The starting design, a 69-residue minibinder, laid its second strand along an edge strand of the target, while its second helix reached across the neighboring sheet. The target was the crossover junction endodeoxyribonuclease RusA from unclassified Caudoviricetes.

Target sequence: MSNYKFEMPWPPTVNHYHQPARVNGKIRIVKGKDARQYAKACESHLAEIGVYNERIPEDTPLSMTLILHPPTNRKYDVDNRTKGIMDALSNANFYADDSQISQLKIIKGEKSKGGYVEVFISKLEKSI

Starting design: GKKYKVAFKLSPKYKKAERKVRKAARKLQKGEISESKFRRKLRRIRKKVEKKDPSFDSSDFRFSYIELD

Structure prediction before any mutation:
């Protein structure tokens, strides 16, 4: 089974990932400006390191481990950054959908200037 | 053993760091070092650049490797 290991830029928090907006005269929850900008940066980043458009099939369950390297020493919640990473990978056609992730481990790492995340993804055996 | 496909990009102003990453990547691909030792080398290289260059941003250090079947 292939194992993927790569880095991603520091993502926006979950609190700012979706924002209310007026769409056709109705208030809807849509991706916010920060989330759209992050997805675009990730697309370029993932293409440069050769993991863009990997197209892991939707019937393949995945294990994901994240090591978070925050840009500052400020307190942060370990799970606030996860959705941005998962969505950016789906948007880059790395896999089909976040629902493919059946195991998730998140680890606080050392601070690093500008912040970044180490991403580890393994394909799992199909269930039953 | 295991075989790896390695890709990376560093800003051109970090040529010495790039040479060290390339050397470590070749050792990983040849099976001369383990994956865990390779990751440790990458983290050490990044820390040295961060210490020497106040303008360094972690996004300047872009890296991936894929374990091949």
């Amino acid at each position: 089974m292939s194992n993927y290991k790569f880095e991603m830029p520091w993502p926006p928090t979950v609190n700012h990932y979706h924002q209310p907006a007026r769409v056709n005269g109705k208030i809807r929850i849509v991706k916010g400006k920060d989330a759209r900008q992050y997805a675009k940066a990730c697309e370029s980043h993932l293409a440069e390191i050769g993991v863009y458009n990997e197209r892991i099939p939707e019937d393949t369950p995945l294990s994901m481990t994240l090591i978070l390297h925050p840009p500052t020493n400020r307190k942060y919640d370990v799970d606030n950054r996860t959705k941005g990473i998962m969505d950016a990978l789906s948007n880059a056609n790395f896999y089909a959908d976040d629902s493919q992730i059946s195991q998730l481990k998140i680890i606080k790492g050392e601070k690093s200037k500008g912040g970044y995340v180490e991403v580890f993804i393994s394909k799992l055996e199909k269930s039953i | 053993g295991k075989k790896y496909k390695v890709a990376f990009k560093l800003s051109p102003k970090y040529k010495k760091a790039e040479r060290k990453v390339r050397k470590a990547a070749r050792k990983l691909q040849k099976g001369e070092i383990s994956e865990s030792k390779f990751r440790r080398k990458l983290r050490r290289i990044r820390k040295k650049v961060e210490k020497k260059d106040p303008s360094f941003d972690s996004s300047d250090f872009r890296f991936s490797y894929i374990e091949l079947d």

Binder residues Phe63, Tyr65 and Glu67 paired through their backbones with target Glu7, Lys5 and Asn3. From the helix, Arg43, Arg46 and Lys47 formed salt bridges to target Glu118, Glu7 and Glu110. All structures and binding changes described here were computed, not measured. Each step mutated the binder, working from the best design so far.

Step 1, Ser58Thr/Glu67His, ranked about the same as the start and was not kept. In the binder's loop, threonine hydrogen-bonded to the backbone of target Gly115, replacing serine's contacts with target Lys113 and Tyr116. His67 retained only the backbone pairing with target Asn3.

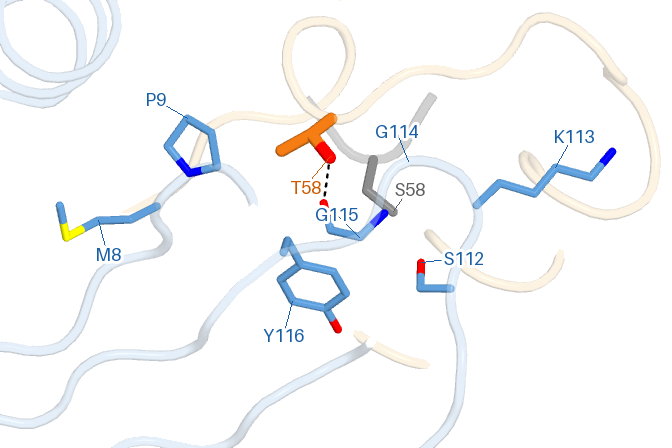
Ser58Thr is shown near target Lys113, Gly115 and Tyr116, with the old side chain gray, the new one orange and target residues blue. The close-ups each come from a single predicted structure, whose polar contacts are dashed; the text counts only contacts that most of the models share.

With Phe63Val/Ser64Thr in step 2, predicted binding was weaker, and the binder could not be placed reliably. Ser64 had nestled against target Phe6 and Ile49, hydrogen-bonding to the latter's backbone. A branched side chain may fit poorly there, although losing the ring at position 63 could also be responsible.

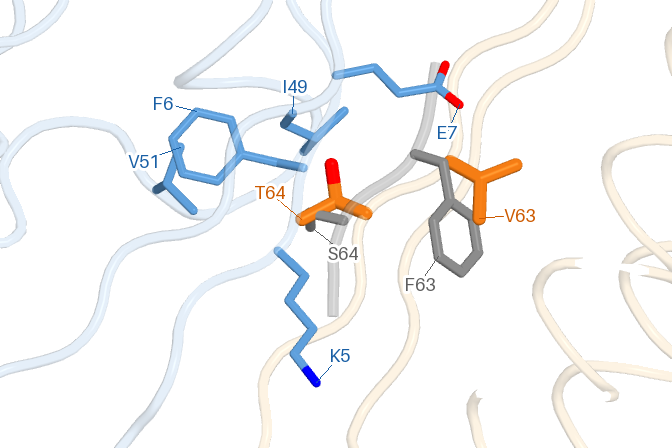
Phe63Val and Ser64Thr are shown with target Lys5, Phe6, Glu7 and Ile49.

Step 3, Arg43Gln/Phe56Asp/Tyr65Asn, ranked far worse and gave no dependable structure of the complex. It removed the charge that paired with target Glu118, a loop ring that grazed target Lys113, and the ring resting on target Lys5. Any of these losses could have mattered.

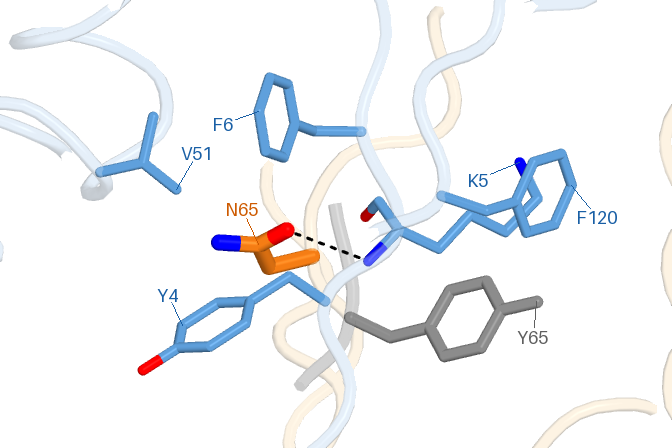
Tyr65Asn is shown near target Tyr4, Lys5 and Phe120.

In step 4, Arg46Phe/Ile66Glu made predicted affinity fall sharply and left the binding mode uncertain. Phenylalanine could not replace the salt bridge to target Glu7, and glutamate put a charge where isoleucine had lain against target Tyr4. Both were plausible chemical mismatches.

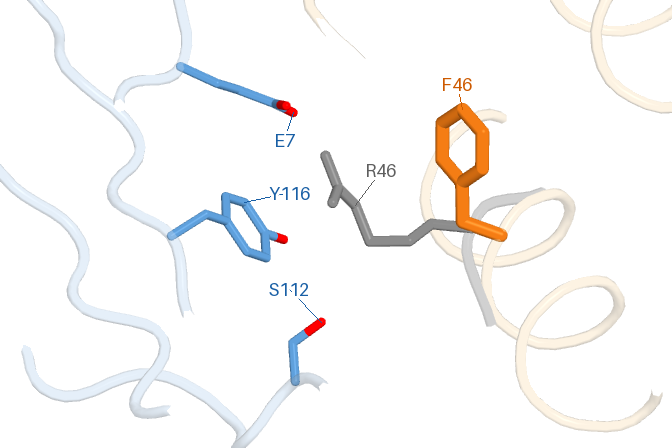
Arg46Phe is overlaid on the earlier pose, beside target Glu7, Ser112 and Tyr116.

Glu35Trp/Glu67His, step 5, left the ranking essentially unchanged and was set aside. Trp35 covered target Lys5 and Phe120, and His67 touched target Met1 and Asn3. Salt bridges to target Lys5 and Glu118 disappeared, perhaps offsetting the added packing.

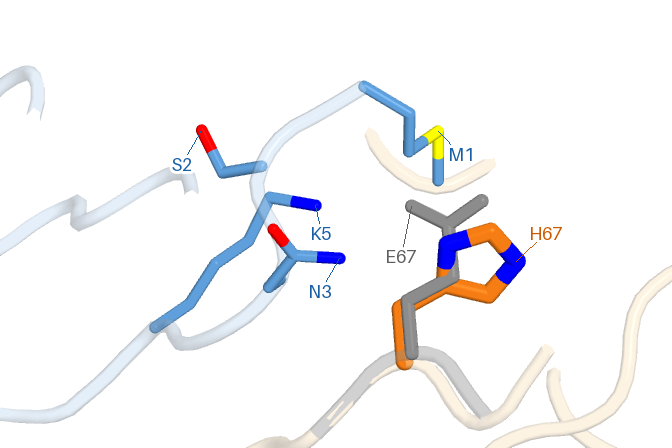
Glu67His is shown with target Met1, Ser2 and Asn3.

Step 6, Lys47Met/Glu50Arg, was disfavored by the calculation, which found no convincing placement. Methionine gave up the salt bridge to target Glu110. Arginine replaced a hydrogen-bond partner of target Ser112 and may have been repelled by nearby target Lys113.

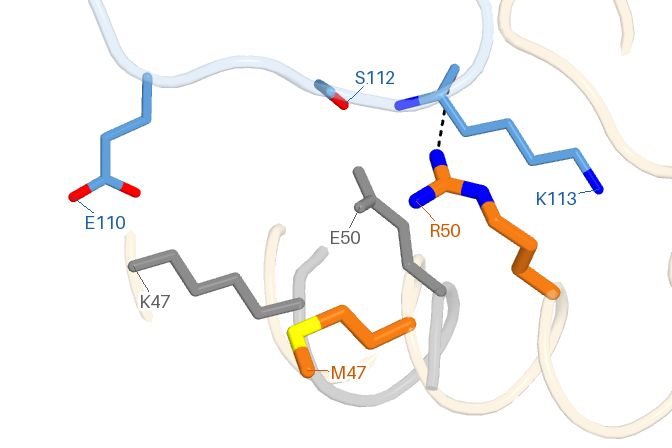
Lys47Met and Glu50Arg are shown with target Glu110, Ser112 and Lys113.

In step 7, Arg46Met/Asp57Ser/Ser64Val was predicted to destabilize the complex greatly, and the new contacts could not be assigned. Asp57 had only brushed the target. Likelier causes were the loss of Arg46's salt bridge to target Glu7 and of Ser64's hydrogen bond to target Ile49.

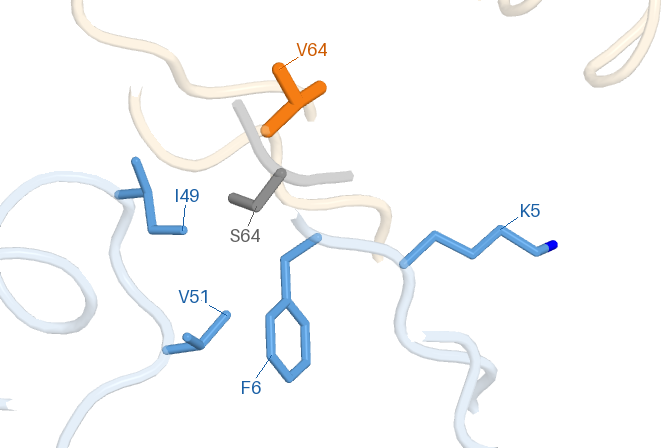
Ser64Val is overlaid on the earlier pose, near target Phe6, Ile49 and Val51.

Step 8, Glu50Asp/Ser58Asn, ranked level with the starting design, which therefore stayed. Asp50 traded a hydrogen bond to target Ser112 for a salt bridge to target Lys113, while Asn58 hydrogen-bonded to both. Elsewhere, binder Arg43 lost its bridge to target Glu118, possibly canceling any gain.

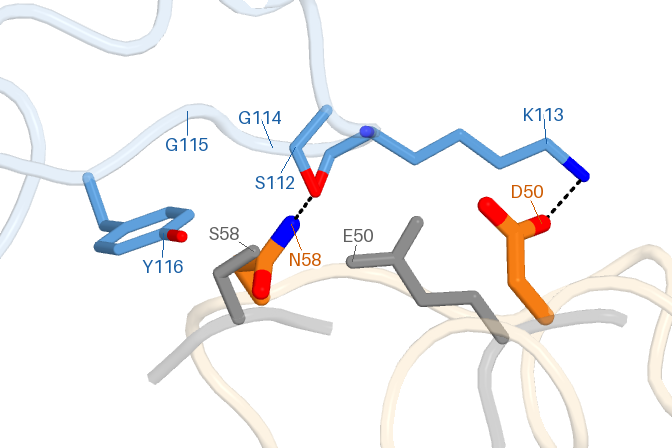
Glu50Asp and Ser58Asn are shown with target Ser112, Lys113 and Tyr116.

After Glu50Ser/Tyr65Glu in step 9, predicted affinity fell and the binder's position became unclear. Serine may have been too short to reach target Ser112. Glutamate could in principle attract target Lys5, but it lacked the flat face that tyrosine had offered that residue.

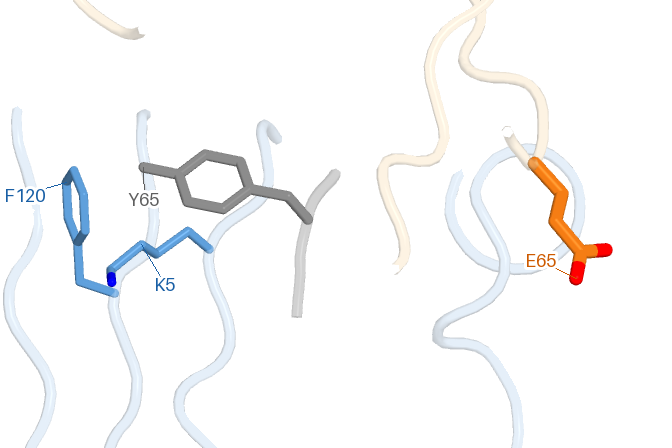
Tyr65Glu is overlaid on the earlier pose, beside target Lys5 and Phe120.

Step 10, Arg62His/Glu67Tyr, ranked far better and became the best design so far. His62 gave up arginine's salt bridge to target Glu48 but stayed against target His45 and also reached Glu7 and Met8. Tyr67 preserved the pairing with target Asn3 and added packing against target Met1. Rings at both ends of the strand may have outweighed the lost salt bridges, including those from the helix to target Lys5 and Glu118, but neither mutation was tested alone.

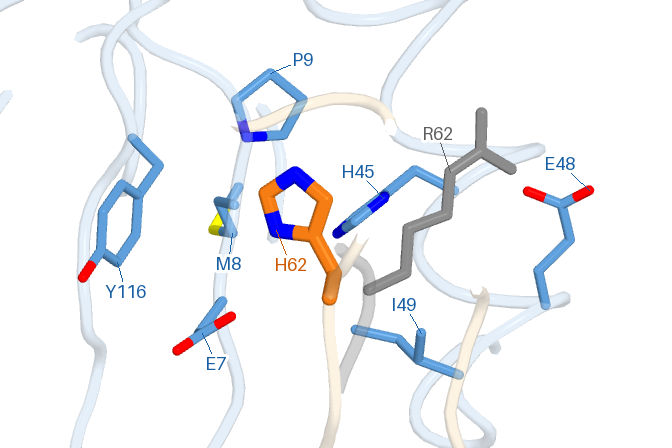
Arg62His is shown with target Glu7, Met8, His45 and Glu48.

With Arg39Asp/Asp57Ser/Phe63Tyr added in step 11, predicted binding was stronger, and all three were carried forward. Asp39 remained on target Phe120 and gained a salt bridge to target Lys5, despite lying near the like charge of target Glu118. Tyr63 added a hydrogen bond to the same lysine, whereas Ser57 largely withdrew from target Lys113 and Gly114. Better polar partners for that lysine offered a plausible explanation.

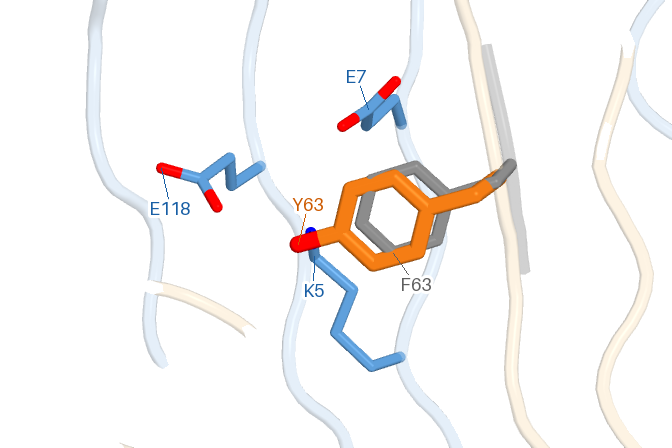
Phe63Tyr is shown with target Lys5, Glu7 and Glu118.

Tyr4Ala/Tyr65Met, step 12, was strongly disfavored relative to the new best design. Met65 kept both pairing and packing with target Lys5, and the binder's Tyr4 had only skimmed target Met1 and Ser2, although binder Glu35 now lost hold of those residues. These contacts hardly explained so large a drop. Either tyrosine might have supported the binder's own fold.

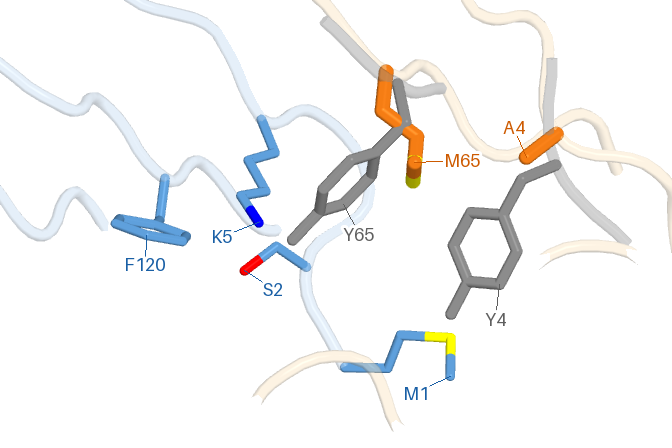
Tyr4Ala and Tyr65Met are shown with target Met1, Ser2, Lys5 and Phe120.

Step 13, Ser58Asn/Ile66Leu, ranked worse. Leu66 still rested on target Tyr4, while Asn58 lost the backbone hydrogen bond to target Lys113. Because asparagine had been tolerated in step 8, either its new surroundings or leucine's different shape may have been the cause.

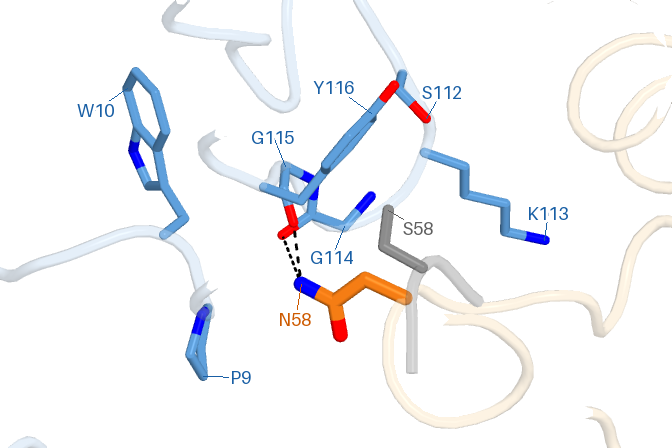
Ser58Asn is shown near target Lys113, Gly115 and Tyr116.

In step 14, Lys5Arg/Glu50Leu raised predicted affinity, and both mutations were kept. The binder's Arg5 only grazed target Gly50, where lysine had made no lasting contact, and Leu50 surrendered hydrogen bonds to target Ser112 and Lys113. Direct contacts thus did not explain the gain. It may have been indirect, since binder Ser58 and His62 gained hydrogen bonds to target Ser112 and Glu48, respectively.

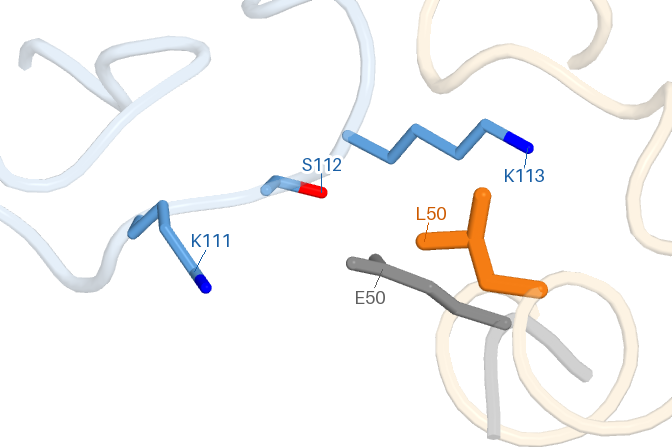
Glu50Leu is shown beside target Lys111, Ser112 and Lys113.

Step 15, Glu35Arg/Ser59Asn/Tyr63His, was predicted to destabilize that complex. Arg35 maintained the contacts with target Met1 and Ser2, Asn59 engaged target Pro9 and Gly115, and His63 added hydrogen bonding to target Glu7. The richer contacts did not account for the decline, though burying polar groups can cost more than their bonds repay.

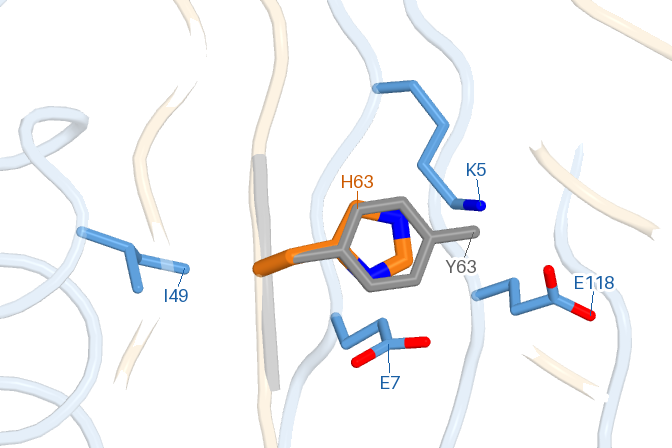
Tyr63His is shown with target Lys5, Glu7 and Glu118.

With Arg43Tyr/Ser58Gln/His62Tyr in step 16, predicted binding weakened. Arg43, which had regained its salt bridge to target Glu118, gave way to a tyrosine hydrogen-bonded to target Glu110. Gln58 bonded to target Glu7 instead of Ser112, and Tyr62 packed broadly but lost histidine's hydrogen bonds to target His45 and Glu48. The new contacts apparently did not compensate for the old.

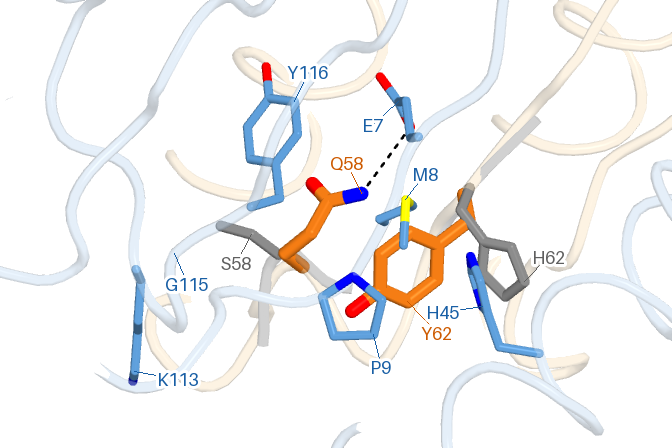
Ser58Gln and His62Tyr are shown with target Glu7, His45, Lys113 and Tyr116.

The best design overall came from step 14 and ranked far better than the start. It carried Lys5Arg/Arg39Asp/Glu50Leu/Asp57Ser/Arg62His/Phe63Tyr/Glu67Tyr, and its interface was predicted with confidence.

Final design: GKKYRVAFKLSPKYKKAERKVRKAARKLQKGEISESKFDRKLRRIRKKVLKKDPSFSSSDFHYSYIYLD

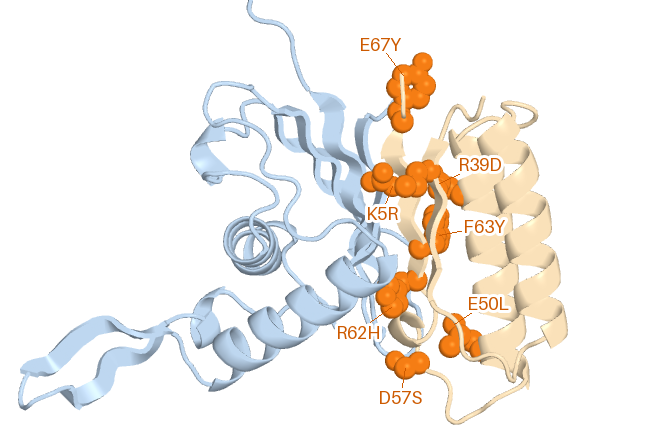
The final complex is shown with the target pale blue, the binder pale orange and the side chains that differ from the start as orange spheres.

Against this target, the predictions favored a binder strand paired with target Asn3, Lys5 and Glu7 and carrying tyrosines at positions 63, 65 and 67. That strand fared best with histidine at 62 against target His45 and Glu48, a small serine at 64 beside target Phe6 and Ile49, and isoleucine at 66 on target Tyr4. The favored helix offered Asp39 to target Lys5 and positive side chains at 43, 46 and 47 to the target's glutamates. Binder Ser58 held the target loop around Lys113, while position 50 did not need to be polar.

The predictions disfavored designs that removed the helix's positive charges at 43, 46 or 47, placed a branched residue at 64, or replaced Tyr65 or Ile66. Because the mutations always came in groups, these preferences were inferences from combinations rather than effects isolated at single positions.